# Mutations in a helical minibinder against a Capnocytophaga beta-barrel protein

The target is an outer membrane beta-barrel domain protein from Capnocytophaga. Its site combines exposed hydrophobic loop and strand residues with a polar edge.

Target sequence, possibly a single domain: MRTLLLLLFFPFLAKGQYVGLRTAYTFTNRVYHYGFVGVSNNSDPFYAGLSYYAGSHVGSHKGTIQFVPEIGAEFYALLFGMGISVNTHAITPRMGLSLANKYQIQAGYSLPLRNEATFNGFTLSVVINFFERMTPWKF

Starting binder, 93 residues: SKEMERAFLKLLIVLLKENDIVLEEYQEEFREELAEKIEELEEAKEEGDGEEVEELEEEIELIKEDLVKAAEARIPTNEEIDKVKEELAEVNN

This is the structural model for those sequences.
Amino acid sequence: MRTLLLLLFFPFLAKGQYVGLRTAYTFTNRVYHYGFVGVSNNSDPFYAGLSYYAGSHVGSHKGTIQFVPEIGAEFYALLFGMGISVNTHAITPRMGLSLANKYQIQAGYSLPLRNEATFNGFTLSVVINFFERMTPWKF
Amino acid sequence: SKEMERAFLKLLIVLLKENDIVLEEYQEEFREELAEKIEELEEAKEEGDGEEVEELEEEIELIKEDLVKAAEARIPTNEEIDKVKEELAEVNN
Repeated sequence: MRTLLLLLFFPFLAKGQYVGLRTAYTFTNRVYHYGFVGVSNNSDPFYAGLSYYAGSHVGSHKGTIQFVPEIGAEFYALLFGMGISVNTHAITPRMGLSLANKYQIQAGYSLPLRNEATFNGFTLSVVINFFERMTPWKF
Repeated sequence: SKEMERAFLKLLIVLLKENDIVLEEYQEEFREELAEKIEELEEAKEEGDGEEVEELEEEIELIKEDLVKAAEARIPTNEEIDKVKEELAEVNN
């Protein structure tokens, strides 16, 4: 668990030129719904780029707020792309459509890592990314 | 099926055009940011804040670079639109 939490800082260690807020809404095969908030790093969001991200899914399950930390890597080029993510429930390969890496629709298949994983089987995500160029740190 | 191919090509054109619109929106955002930073630069020059001037000049160059990147991405996007339109015309024959 500590190792996965350390990986949430992974996008800040990548050498991408653009850092941003990743937001998403994810539907799972087990009828779970999650919002997502995270940070991402992208080498080139305008045409073709490699993106790394870390964040957490947030959902309500039986009246309890559930957090599912996740890291991922994606490559998108002109409308189409693919990626893979790891969270505390599953490893999820995905593919999808992208409009300049800003608006994305992704389909994936979660391969569970635990019993009773809420990420198991088909997933569908709607993603909105807000990228900004990393400026030199001053002070 | 020819009909499915036509529908797919038409959808692809729509998606590519929407992608180009998103790139145009990035350019507009960068132009607004550039205008704002240029105004800040002129104020810093009037105040004689040489450190702020140097910092703003660096930021301005980075924004210009972003404008170029967004504009350059529109070239292959529009080339693909033209290619798909040509393919659609062949299917309609």

Binder helix 1 lies against target Phe46, Leu78 to Phe80, Leu99, Ala100, Lys102 and Tyr103. Helix 2 also meets target Phe46 and reaches Tyr18, Tyr47 and Arg133. All structures and binding outcomes here come from prediction, and none has been measured. Each step mutates the current lead, the best binder so far.

## Step 1: glutamate 18 to tyrosine, leucine 23 to methionine

Together these mutations are predicted to be harmful. Tyr18 only grazes target Leu99, which the glutamate rested against, and Met23 keeps target Phe46 but loses Ala100. Looser packing at either position could be responsible. The starting design remains the current lead.

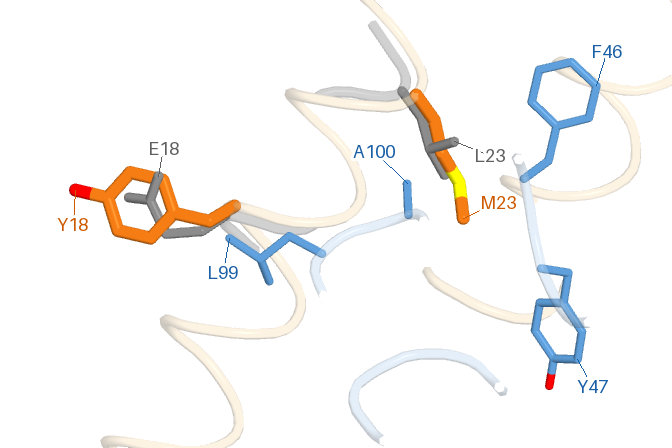
Leucine 23 to methionine and glutamate 18 to tyrosine, with old side chains gray, new ones orange, and target Phe46, Tyr47, Leu99 and Ala100 blue. These views use one predicted model apiece and draw its polar contacts as dashes; the description keeps to bonds found in a majority of the models.

## Step 2: leucine 15 to valine, leucine 23 to phenylalanine

Predicted binding is greatly reduced. In the current lead, Leu15 contacts target Leu79, and Leu23 contacts target Phe46 and Ala100. The variant cannot be placed reliably, so a shortened reach at 15 or crowding at 23 is only conjecture.

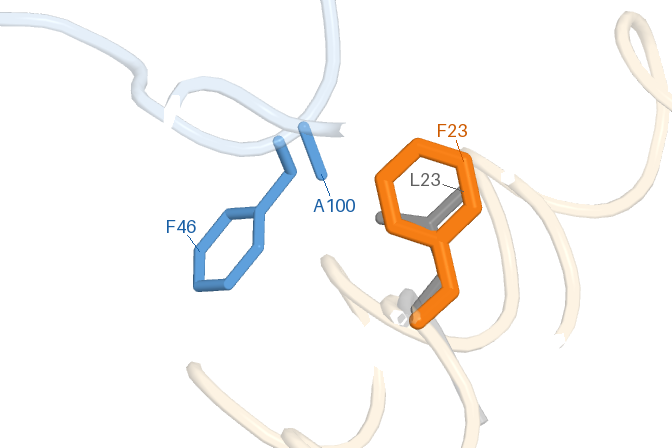
Leucine 23 to phenylalanine beside target Phe46 and Ala100.

## Step 3: valine 22 to threonine

This single mutation is predicted to be very harmful. Threonine still meets target Ala100, Lys102 and Tyr103, though some contacts with target Leu78 and Arg133 disappear elsewhere. It exchanges a methyl for a hydroxyl at nearly constant size, which suggests a cost for burying a polar group here.

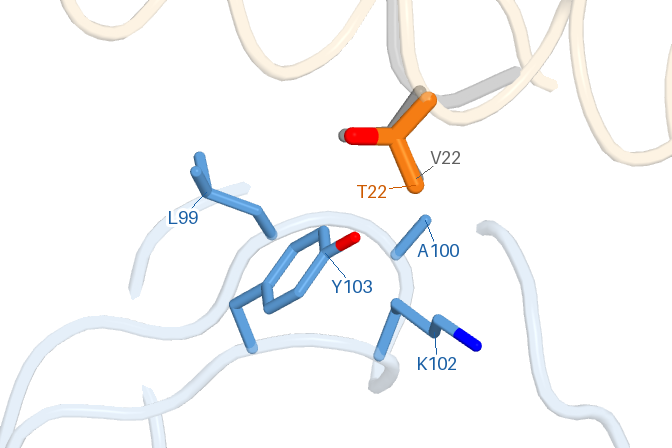
Valine 22 to threonine among target Leu99, Ala100, Lys102 and Tyr103.

## Step 4: proline 76 to isoleucine

Predicted binding is improved, and Ile76 joins the current lead. Both side chains lie against target Tyr47, and a few contacts elsewhere are lost, so the contacts do not explain the gain. Removing proline, which lacks a backbone hydrogen-bond donor, may steady helix 2.

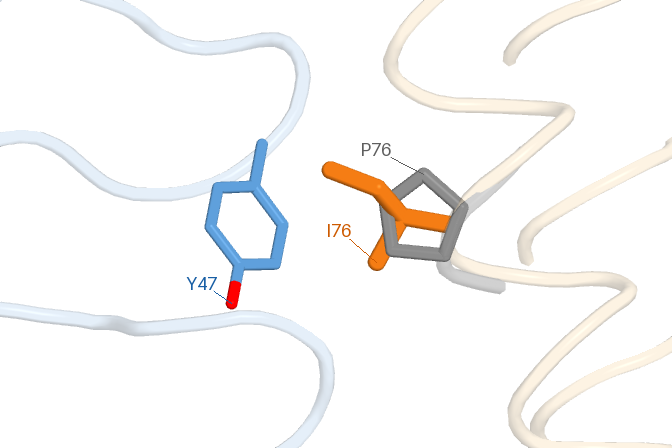
Proline 76 to isoleucine next to target Tyr47.

## Step 5: leucine 15 to glutamate, valine 22 to glutamate, alanine 73 to leucine

The combination sharply reduces predicted binding. The original residues touch target Leu79, the patch around Ala100, and Phe46, respectively, while the variant has no dependable bound arrangement. Placing two carboxylates against largely nonpolar surface is a plausible cause, although Leu73 may contribute.

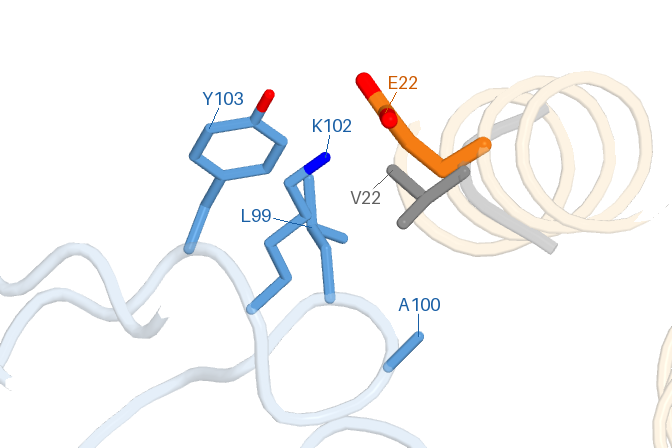
Valine 22 to glutamate, overlaid on the earlier design's pose, with target Leu99, Ala100, Lys102 and Tyr103.

## Step 6: valine 22 to tyrosine, alanine 70 to valine

This pair is predicted to be harmful. Val70 makes fuller contact with target Phe46 than alanine does, but Tyr22 loses target Ala100 while keeping its other neighbours. The ring may be too large to sit where valine fits.

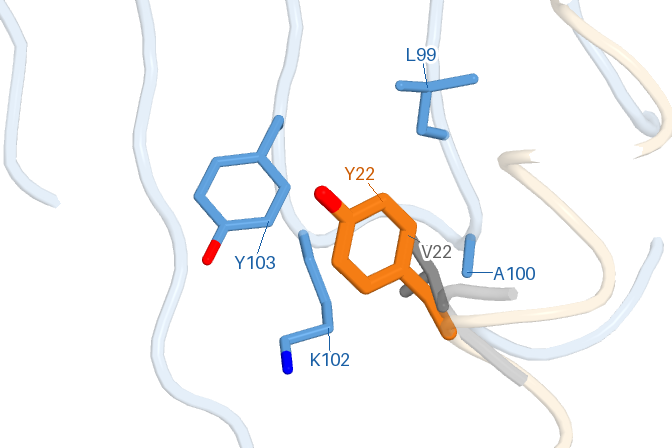
Valine 22 to tyrosine with target Leu99, Ala100, Lys102 and Tyr103.

## Step 7: asparagine 19 to aspartate, glutamate 25 to methionine, isoleucine 63 to valine

With these three mutations, predicted binding is reduced. Asp19 retains the modelled contacts with target Leu79, Leu99 and the Ala100 backbone, while binder positions 25 and 63 stay marginal. Binder Leu12 loses target Phe80. A charge between two leucines may be less welcome than a neutral amide.

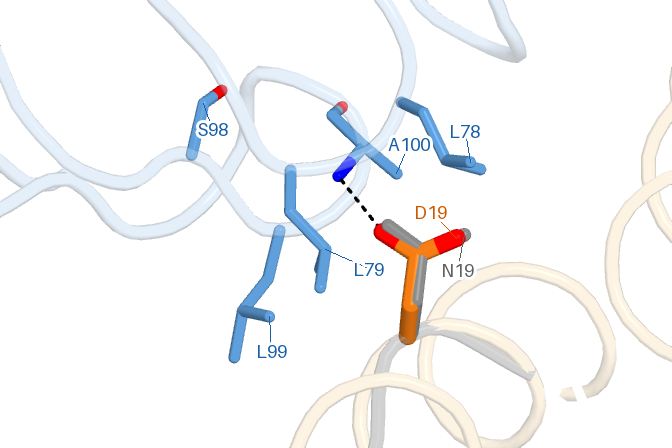
Asparagine 19 to aspartate amid target Leu78, Leu79, Ser98, Leu99 and Ala100.

## Step 8: phenylalanine 30 to leucine, glutamate 55 to asparagine, alanine 70 to glycine

The set is predicted to be harmful. Leu30 preserves the contact with target Phe46, and binder positions 55 and 70 still only brush the target. Packing against target Phe80, Leu99 and Arg133 thins elsewhere, perhaps because glycine loosens helix 2.

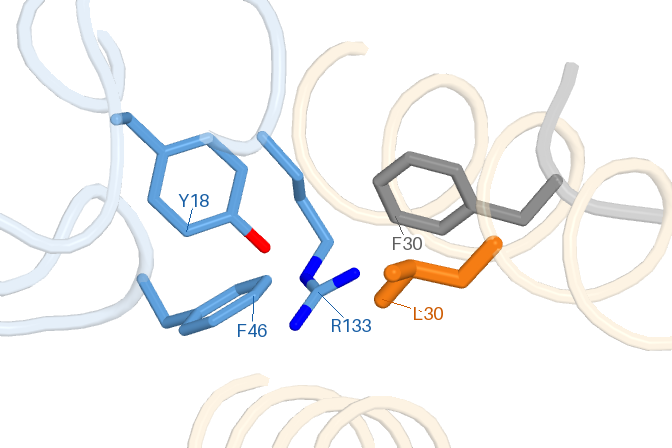
Phenylalanine 30 to leucine near target Tyr18, Phe46 and Arg133.

## Step 9: valine 22 to glutamine, phenylalanine 30 to serine, aspartate 66 to glutamate

Predicted binding is reduced. Gln22 gives up target Leu99 and Ala100, and Ser30 no longer holds target Phe46. Glu66 keeps the hydrogen bond to target Tyr18 and the salt bridge to target Arg133, so lost hydrophobic packing on helix 1 is the likelier cause.

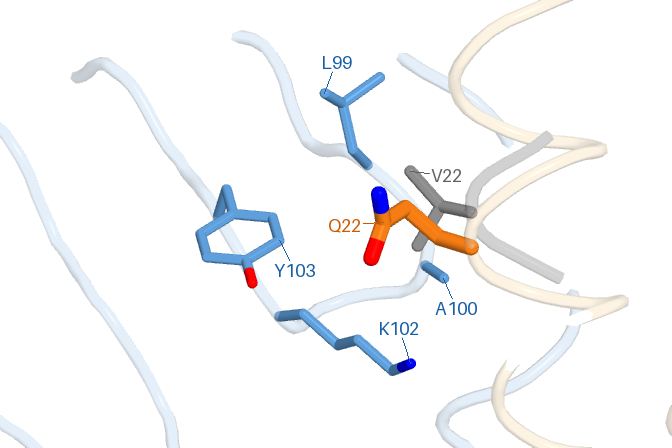
Valine 22 to glutamine beside target Leu99, Ala100, Lys102 and Tyr103.

## Step 10: tyrosine 26 to lysine, glutamate 55 to methionine

The pair is predicted to be helpful, and both mutations are carried forward. Tyr26 lies against target Phe46 and Lys102, whereas Lys26 keeps the Phe46 contact and hydrogen bonds to the target backbone at Pro45 and Ala100. Lysine seems suited to this spot, offering a hydrocarbon stem to the ring and an amino group to the carbonyls. Position 55 trades a faint contact with target Lys138 for packing against Trp137, and binder Glu59 gains a salt bridge to that lysine. Either mutation could supply the gain.

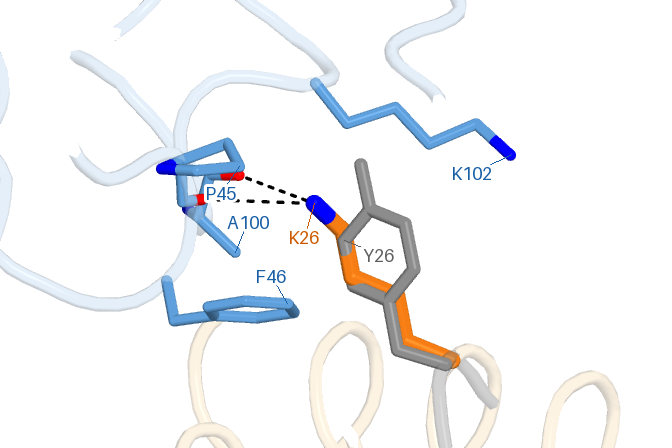
Tyrosine 26 to lysine with target Pro45, Phe46, Ala100 and Lys102.

## Step 11: leucine 23 to phenylalanine, threonine 77 to isoleucine

A large reduction in predicted binding follows. Phe23 still contacts target Phe46 and Ala100, and Ile77 sits more firmly on target Leu78. However, binder Leu16 loses that leucine, and Lys26 loses its hydrogen bond to target Ala100. The bulkier ring may displace its neighbours.

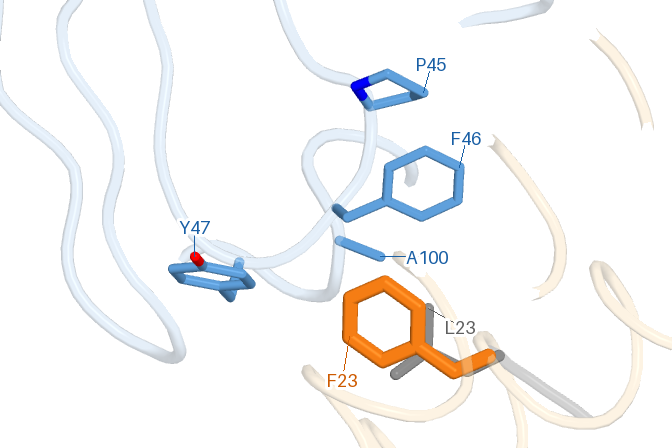
Leucine 23 to phenylalanine among target Pro45, Phe46, Tyr47 and Ala100.

## Step 12: glutamate 58 to phenylalanine

This mutation is predicted to be harmless, but brings no clear gain and is not kept. Glu58 rests on target Trp137, whereas Phe58 only skims target Thr135 and Pro136. Binder Met55 and Glu59 also lose their contacts in this region, suggesting that it contributes little.

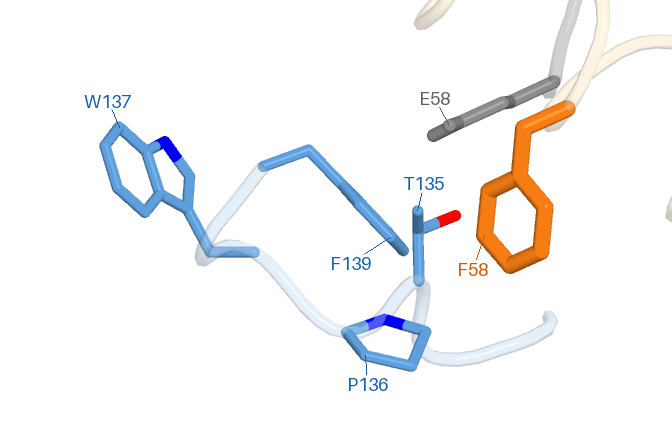
Glutamate 58 to phenylalanine near target Thr135, Pro136, Trp137 and Phe139.

## Step 13: glutamate 65 to asparagine, lysine 69 to glutamine

Predicted binding is essentially unchanged, and the current lead stands. Position 65 loses its salt bridge to target Arg133, while binder Glu33 gains one. Gln69 drops a hydrogen bond to target Tyr18 but also removes a positive charge near Arg133. These effects may cancel.

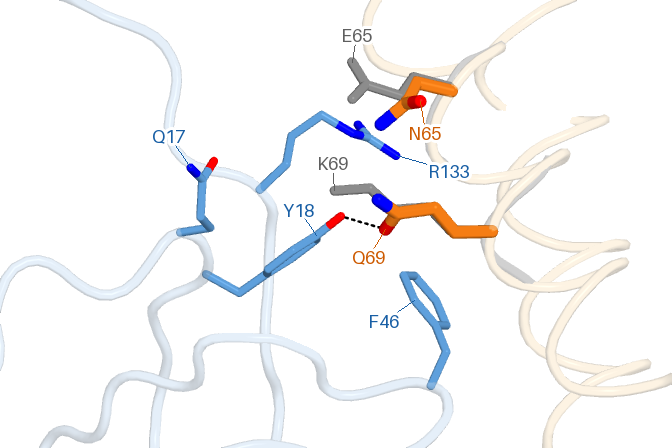
Lysine 69 to glutamine and glutamate 65 to asparagine with target Gln17, Tyr18, Phe46 and Arg133.

## Step 14: leucine 23 to alanine, alanine 70 to serine

These mutations are predicted to be strongly harmful. Ala23 loses target Phe46 and scarcely reaches Ala100, and binder Lys26 also comes off Phe46. Ser70 maintains its contact with that ring, so a gap left at position 23 is the likelier explanation.

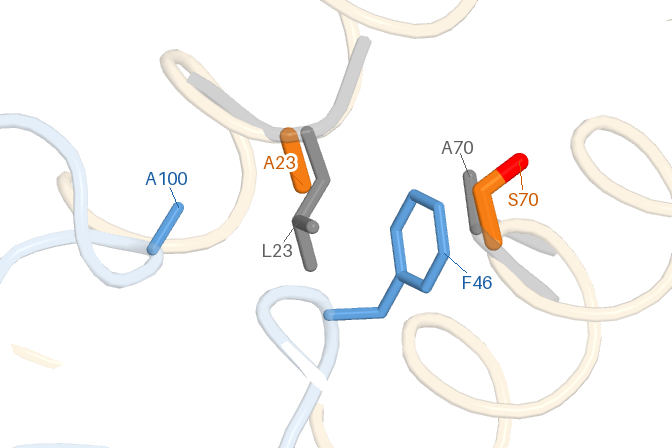
Leucine 23 to alanine and alanine 70 to serine beside target Phe46 and Ala100.

## Step 15: asparagine 19 to arginine, leucine 62 to glutamate

Here predicted binding is greatly reduced. Arg19 leaves target Leu99 and Ala100 and hydrogen bonds to the backbone of Phe46 and Leu78, while binder Lys26 also loses its bond to Ala100. Glu62 loses target Trp137 but adds a backbone hydrogen bond with Arg133. The new bonds apparently fail to replace the old arrangement.

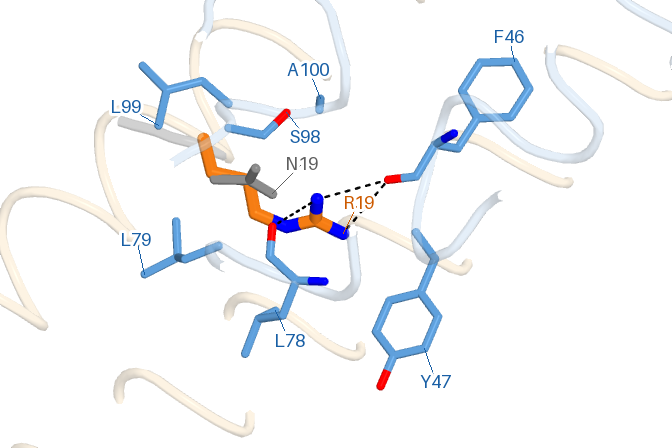
Asparagine 19 to arginine with target Phe46, Tyr47, Leu78, Leu79, Leu99 and Ala100.

## Step 16: glutamate 18 to alanine, phenylalanine 30 to leucine, glutamate 33 to lysine

Predicted binding is improved, and all three mutations enter the current lead. Ala18 and Leu30 preserve contacts with target Leu99 and Phe46, respectively, and position 33, previously without a stable partner, just reaches target Glu132. These contacts explain little. Helix-favoring alanine may suit the leucine surface better than a carboxylate, and Lys33 may add weak attraction. Leu30 also appears in the unfavorable step 8, so its own effect is unresolved.

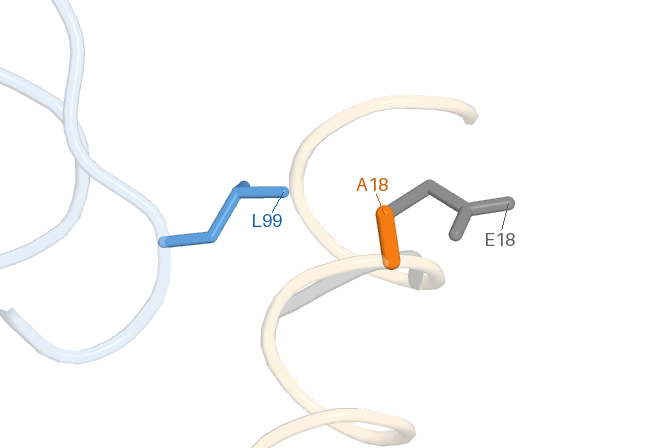
Glutamate 18 to alanine next to target Leu99.

## The resulting design and the target's preferences

The best design comes from step 16, with predicted binding greatly improved over the start and a confidently modelled interface. It carries Ala18, Lys26, Leu30, Lys33, Met55 and Ile76.

Final sequence: SKEMERAFLKLLIVLLKANDIVLEEKQEELREKLAEKIEELEEAKEEGDGEEVEMLEEEIELIKEDLVKAAEARIITNEEIDKVKEELAEVNN

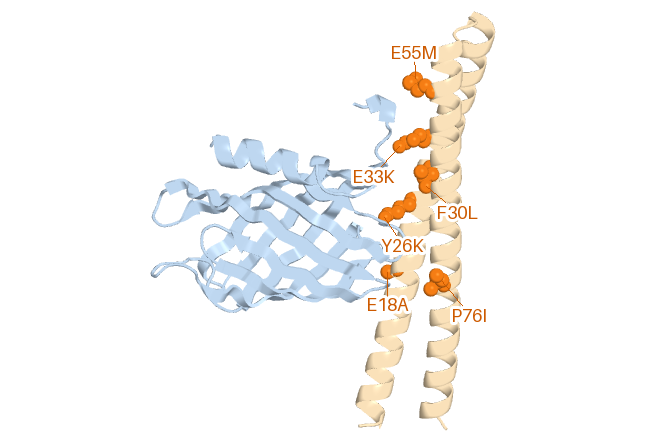
The final complex, with the target pale blue, the binder pale orange and side chains that differ from the start as orange spheres.

The predictions favor a closely fitted, mostly aliphatic face on binder helix 1. Val22 sits against the target's Leu99 to Tyr103 segment, Leu23 spans target Phe46 and Ala100, and binder leucines 12, 15 and 16 cover target Leu78 to Phe80. Within this face, neutral Asn19 and long, flexible Lys26 hydrogen bond to the target backbone. On helix 2, isoleucine is favored over proline at 76, and an acidic residue at 66 engages target Tyr18 and Arg133. Binder positions 58, 65 and 69 appear more tolerant.

The predictions disfavor polar or bulky residues at binder position 22, changes of size or shape at 23, and charge at 19. Of these, only threonine at 22 is tested alone, and the rest are inferred from combined mutations.